A nanobody against a helical face of ClgR

The site on the transcriptional regulator ClgR is a mostly helical surface where a few nonpolar side chains lie among charges of both signs. A binder must cover the former while leaving the latter with suitable partners or access to water. All structures and outcomes here are computed predictions, plausible but untested by experiment.

Target: MVLVRQEIGDVLRDFRLQKGRTLRQVASKASVALGYLSEVERGQKEASSEILASVAEALDTPISVIMHEVGDRIAVLEGLSTPSVPDSLPDDLVAEFDADMMVR

Starting nanobody: QVQLVETGGGLVQAGGSLRLSCATSGFISRSNVMGWYRQAPGKERELVASIISSGYTYYADSVKGRFTISRDNAKNTISLEMNSLKPDDTAVYYCNIKIGGRGESENWGQGTQVTVSS

Predicted structure:
């Protein structure tokens, strides 16, 4: 089962870690409670559109980039749950997916 | 556990170029951030450049326009092209990986020395 809030949380965490930022730094800049942002990153809370926009701004990352990354990760997970997948699919699918992403 | 091995360090004259590479071994989940940090003598380790698995990059202001990070997901390697090197770039350069999810994992390479002479 794919949990959208979990993928959103993972993506936000990756972009935060990419920039070497702490939860406290991002929460402060986004004007959200530290504990709330922690729960969002762990997929325990679903962030509102306003909170997602504030966090994206705090990460200096366009929300469209965040949502594209979320969509791409969900698409990979949806493909992996298809019953007709051959034994080598995880490596082949991941490589093909990553290659498509790297075109940008 | 993921092992990281840096290569490509050395001595270069100011204005020159170097290319660092970092090879990984072990399993790497799709949700990861790889990057380069550096530490000069007497200074704290600082982020230089980083890249998520999908290819989005980030650079410290001090290296923007001079350094380029890239990633080969087929080999799970990253590279750092360093151009227009300055004596201030002299440091030990470390490869790093942060693996997301619960129980976040972080691993470091042993570092490679870059020395820029005037």
């Amino acid at each position: 089962m794919v949990l959208v809030r979990q993928e959103i949380g993972d993506v936000l965490r990756d972009f935060r870690l990419q920039k070497g930022r702490t939860l406290r730094q991002v929460a402060s800049k986004a004007s959200v409670a530290l504990g709330y942002l922690s729960e969002v990153e762990r997929g325990q809370k679903e962030a509102s559109s306003e909170i997602l926009a504030s966090v994206a701004e705090a990460l200096d990352t366009p929300i469209s980039v965040i949502m594209h990354e979320v969509g791409d990760r969900i698409a990979v997970l949806e493909g992996l749950s298809t019953p007709s997948v051959p034994d080598s699919l995880p490596d082949d699918l991941v490589a093909e997916f990553d290659a498509d992403m790297m075109v940008r | 556990q993921v092992q990281l091995v840096e290569t490509g360090g050395g001595l270069v004259q100011a204005g020159g170029s170097l290319r660092l590479s970092c090879a990984t071994s072990g399993f790497i989940s799709r949700s990861n951030v790889m990057g380069w940090y550096r530490q000069a003598p007497g200074k704290e380790r600082e982020l230089v450049a980083s890249i998520i698995s999908s290819g989005y990059t980030y650079y410290a202001d001090s290296v923007k326009g001079r350094f380029t990070i890239s990633r080969d997901n087929a080999k799970n390697t990253i590279s750092l092209e360093m151009n227009s090197l300055k004596p201030d770039d002299t440091a030990v350069y470390y490869c790093n990986i942060k693996i997301g999810g619960r129980g976040e994992s972080e691993n470091w390479g042993q570092g490679t020395q870059v020395t820029v002479s005037s």

Numbering is sequential along each chain, with no antibody scheme. In the starting nanobody, CDR1 meets target D14, L17, Q18 and R73, CDR2 extends across target F15, Q18, K19, V65 and E69, and CDR3 reaches target R13 and L17. Substitutions are always in the binder. Each variant is made from and compared with the reference, the best design so far.

1. I51P + G101D is predicted to impair binding severely. Binder I51 in CDR2 and G101 in CDR3 only graze target Q18 and R13, respectively, and the variant has no reliable pose. Proline removes a backbone hydrogen-bond donor and aspartate restricts a flexible position, so loop shape may be at fault.

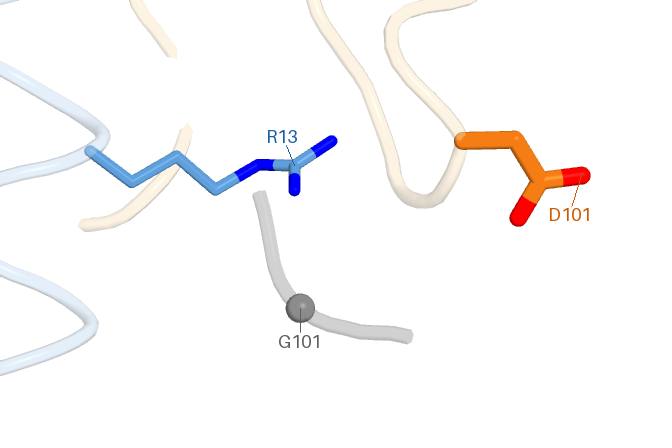
G101D beside target R13, with the variant laid onto the earlier pose, the old side chain gray, the new one orange and the target's residues blue. Here and below, any dashes link polar atoms that lie close in one sampled model; the text counts only contacts that most of the models share.

2. With S54N + G101D, the modelled interaction gets much weaker. Binder S54 in CDR2 had hydrogen-bonded to target E69, and now no dependable pose emerges. G101D, common to both variants so far, is a suspect but is never tested alone.

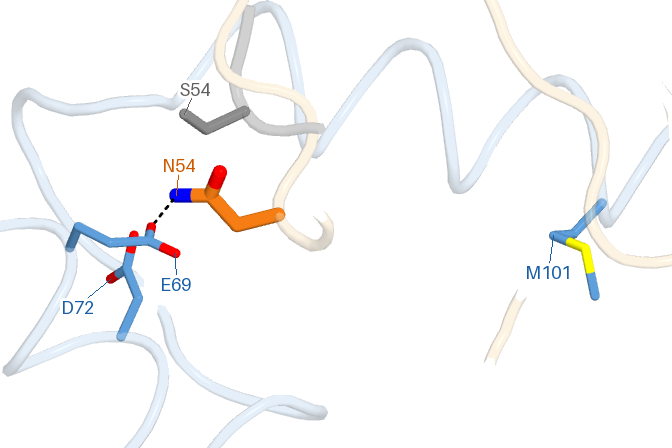
S54N with target E69, D72 and M101.

3. I52M + S54G + Y56G is predicted to bind far worse. These CDR2 positions had covered target D14, F15, Q18 and V65 and hydrogen-bonded to E69. No pose is convincing, perhaps because the glycines strip away a ring and a hydroxyl while loosening the loop.

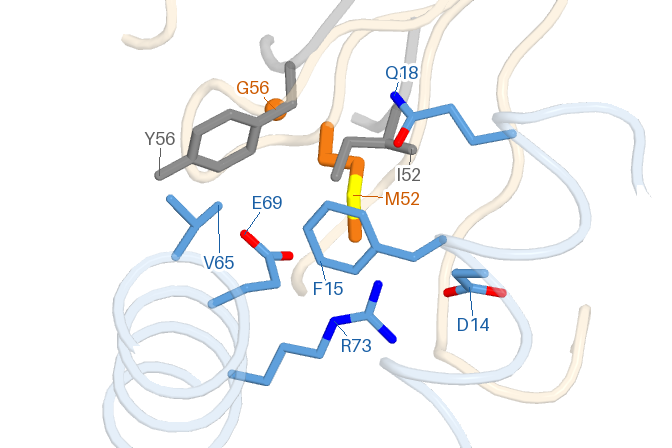
I52M and Y56G with target D14, F15, Q18, V65 and E69.

4. S50N + Y56M is predicted to impair binding. In CDR2, N50 adds a hydrogen bond to target Q18, while M56 keeps target F15 but loses V65. The binder shifts, giving up its L47 contact with target K19 and its E104 salt bridge with target R13. These losses apparently outweigh the new bond.

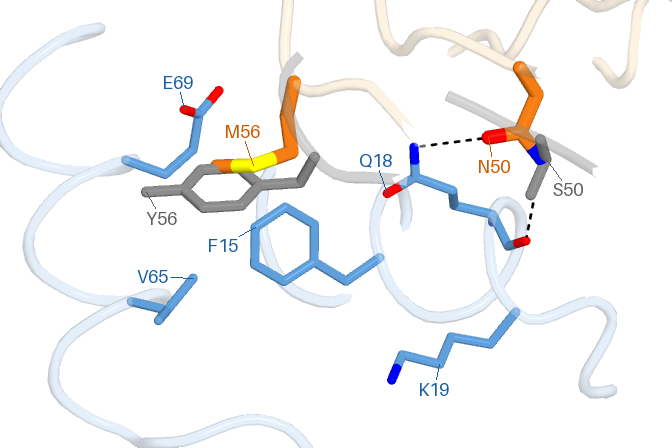
Y56M and S50N with target F15, Q18, K19 and V65.

5. I52M + Y56F + Y58N is predicted to improve binding and becomes the reference. In a shifted pose, binder M52 retains target D14 and F15, and F56 lies against F15, V65 and now E69. Binder N58 gives up the tyrosine's packing against target Q18 and K19, while S54 gains a hydrogen bond to target R73. Phenylalanine plausibly suits the nonpolar patch, but the three substitutions share the credit.

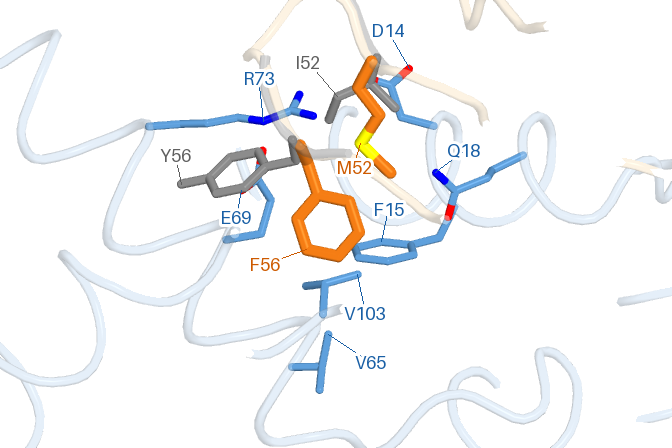
Y56F and I52M with target D14, F15, V65 and E69, the old binder laid onto the new pose.

6. The modelled interaction gets stronger with I99L + R102P, and both CDR3 substitutions are carried forward. Binder position 99 still only brushes target L17, and position 102 has no lasting contact before or after. The pose moves, but the contacts do not explain the gain. Proline may stiffen the loop.

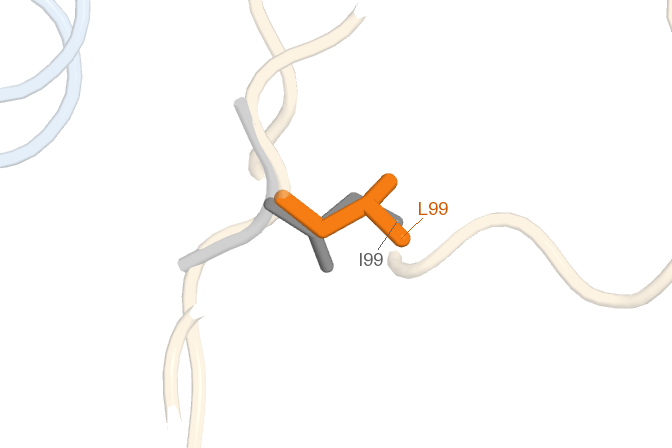
I99L, with no target residue close enough to be drawn.

7. S50N + M52Y + K98W is predicted to bind much worse. Binder S50 had bonded to target Q18, M52 had covered D14 and F15, and K98 in CDR3 had rested against G20. All three grow larger, so crowding could explain why no reliable pose remains.

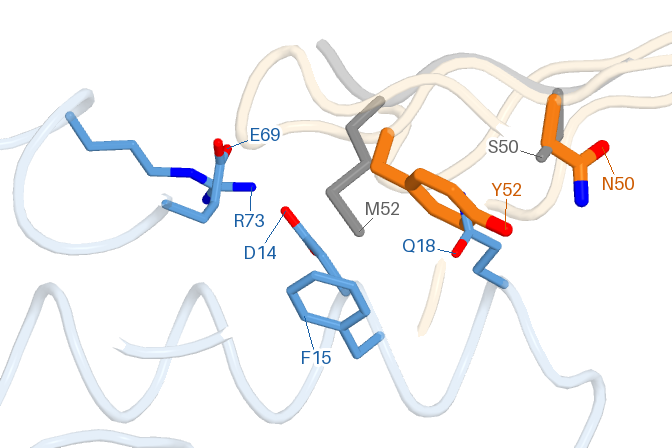
M52Y and S50N with target D14, F15 and Q18, the variant laid onto the earlier pose.

8. For N32D + S50R, the prediction is a large loss of binding, with no credible pose. Binder N32 in CDR1 had lightly touched target D14 and L17, so aspartate might bring like charges together. Arginine may also be too long to replace the serine bonded to target Q18.

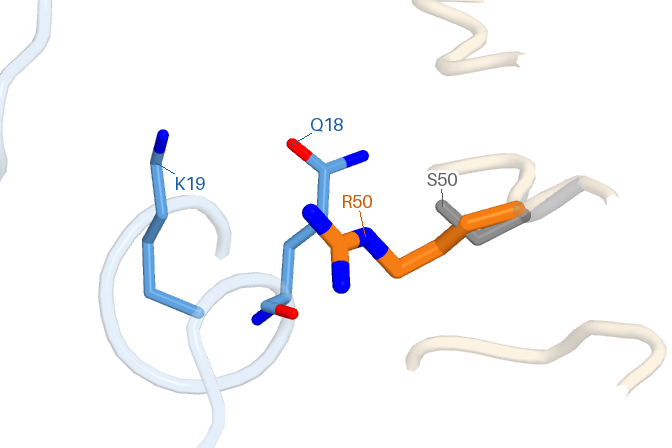
S50R with target Q18 and K19, the variant laid onto the earlier pose.

9. F56D + N58E makes the modelled interaction far weaker. Binder position 56 loses its packing against target F15 and V65 and puts a carboxylate near E69, a likely double penalty. The binder shifts, E58 settles against target Q18 and binder R30 forms salt bridges with target E7 and D10, evidently without compensating.

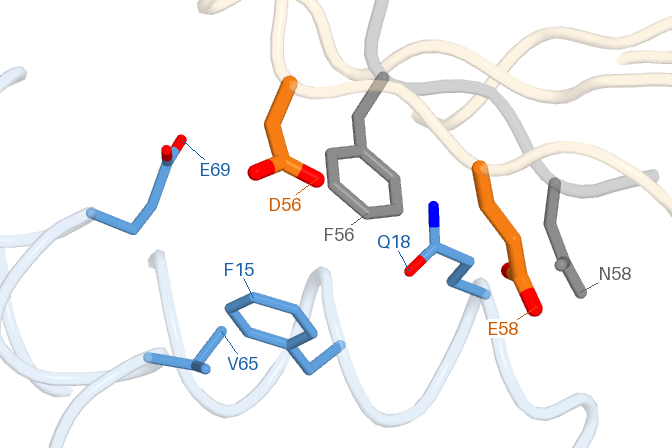
F56D and N58E with target F15, Q18, V65 and E69.

10. M52W + F56M is predicted to impair binding greatly, and no trustworthy pose is found. Both original side chains had lain against target F15. Tryptophan may overfill position 52, while methionine at 56 lacks the ring's broad face and, in variant 4, missed target V65.

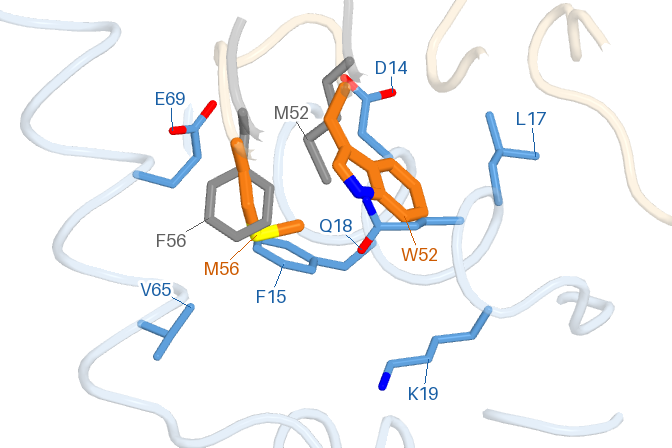
M52W and F56M with target D14, F15 and V65, the variant laid onto the earlier pose.

11. S50D + S54K leaves predicted binding about the same, and the reference stands. In a shifted pose, binder D50 keeps the hydrogen bond to target Q18 and adds packing there. Binder K54 still lies against target R73 but loses the serine's hydrogen bonds to E69 and R73. Gain and loss may cancel.

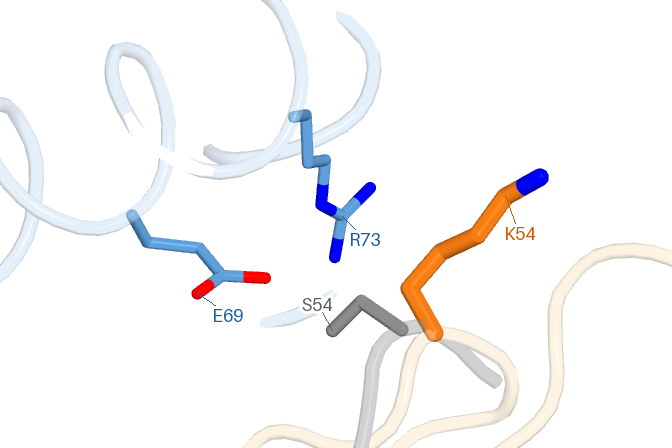
S54K with target E69 and R73.

12. S29Y + M52I + K98Y is predicted to bind far worse, with no dependable pose. Binder S29 in CDR1 had no steady contact, and isoleucine at 52 already covered target D14 and F15 in the starting design. Suspicion therefore leans toward the tyrosines, particularly at 98, where lysine had rested against target G20.

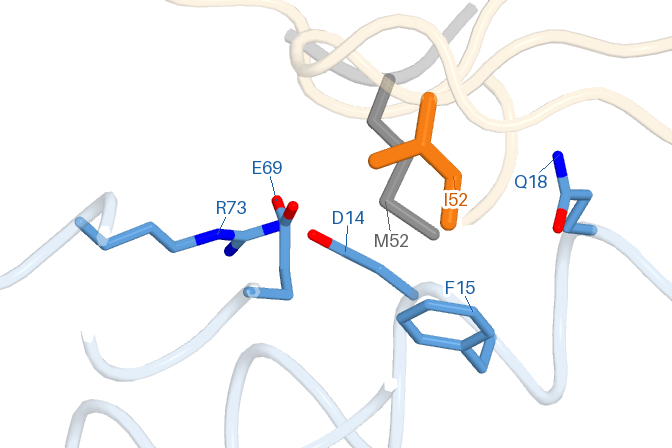
M52I with target D14, F15 and Q18.

13. With N58E + G103D, the modelled interaction gets stronger, and this variant becomes the reference. Where asparagine only grazed target Q18, E58 packs against it and forms a salt bridge with K19. As the pose adjusts, binder F56 also reaches target Q18, while position 103 in CDR3 still has no steady contact. The charge pair is the likeliest source of the gain, which suggests that F56D caused the loss in variant 9.

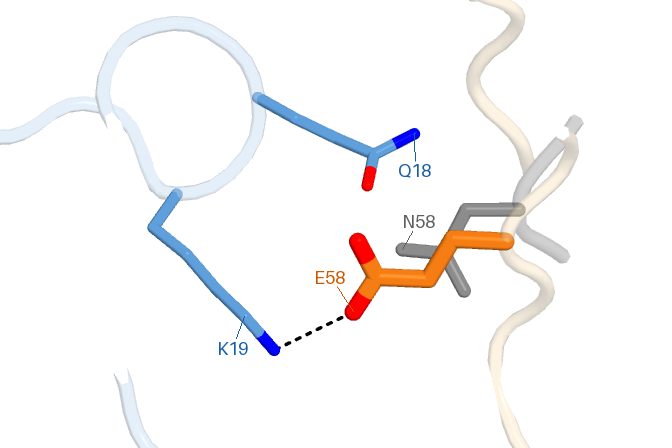
N58E with target Q18 and K19.

14. I51L + S54Q is predicted to impair binding sharply. Binder L51 loses a faint contact with target Q18, and Q54 leaves target E69 and R73 to hydrogen-bond with E7 and D10. In the new pose, binder S53 bonds to target D14 in place of S31, and F56 comes off target F15. The new polar contacts seem a poor exchange for that packing.

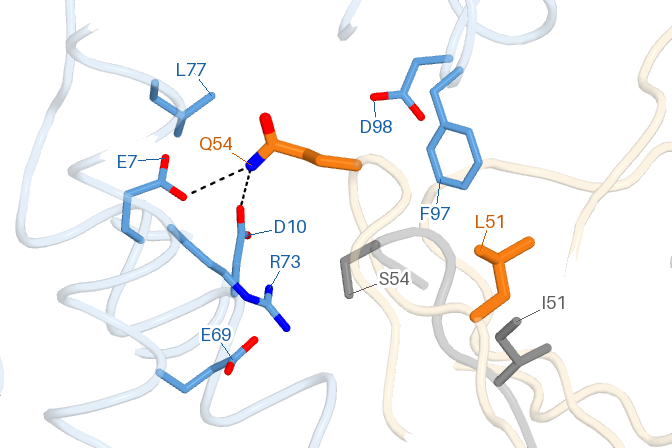
S54Q and I51L with target E7, D10, E69 and R73.

15. R30Y + S50R is predicted to bind much worse and yields no reliable pose. Binder R30 in CDR1 had no steady contact, whereas S50 had bonded to target Q18. As in variant 8, arginine may not fit at 50, though it is never tested alone.

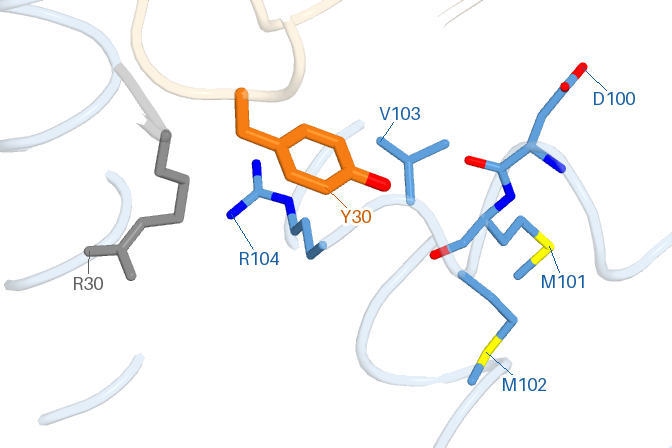
R30Y with target D100 through R104, the variant laid onto the earlier pose.

16. The modelled interaction gets much weaker with K98E + L99N. Binder E98 keeps target L17 but loses G20, and position 99 brushes R13 instead of L17. Binder S31 and F56 even gain backbone hydrogen bonds to target R13 and Q18, respectively. These changes hardly explain so large a loss, and the reversed charge or lost leucine may disturb CDR3.

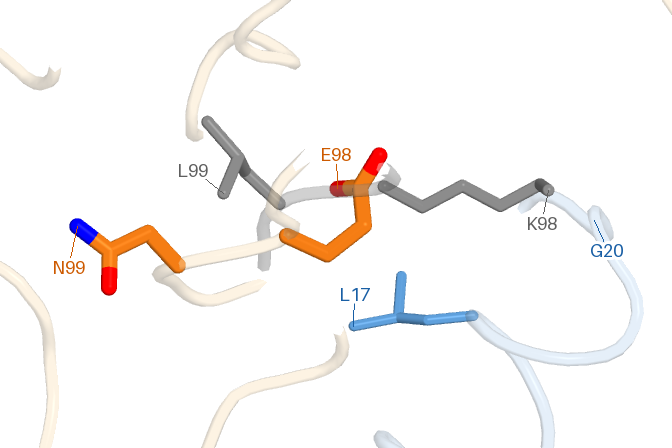
K98E and L99N with target L17 and G20.

The best design is variant 13, which differs from the start by I52M + Y56F + Y58E + I99L + R102P + G103D. It is predicted to bind far better than the start, with a confidently modelled interface.

Final nanobody: QVQLVETGGGLVQAGGSLRLSCATSGFISRSNVMGWYRQAPGKERELVASIMSSGFTEYADSVKGRFTISRDNAKNTISLEMNSLKPDDTAVYYCNIKLGGPDESENWGQGTQVTVSS

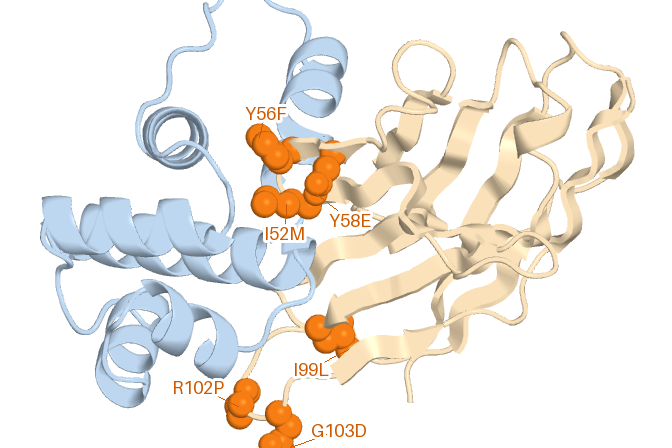
The final complex, with the target pale blue, the binder pale orange and the side chains that differ from the start as orange spheres.

The predictions favor a nonpolar center with polar partners around it. The center consists of an aromatic ring at binder position 56, over target F15 and V65, and a medium-sized nonpolar side chain at 52, over D14, F15 and Q18. Binder V33 covers target L17, and K98 spans L17 and G20. Around them, the model favors a small polar residue at 50 for target Q18, serine at 54 for E69 and glutamate at 58 for K19. Binder S31 bonds to target R13 and D14, and E104 pairs with R16, although it also sits near the like-charged target E41.

The predictions disfavor losing the ring at 56, especially to an acid beside target E69, along with arginine at 50, aromatics at 52 or 98, and aspartate at 101. Because these substitutions always came with others, each warning remains an inference.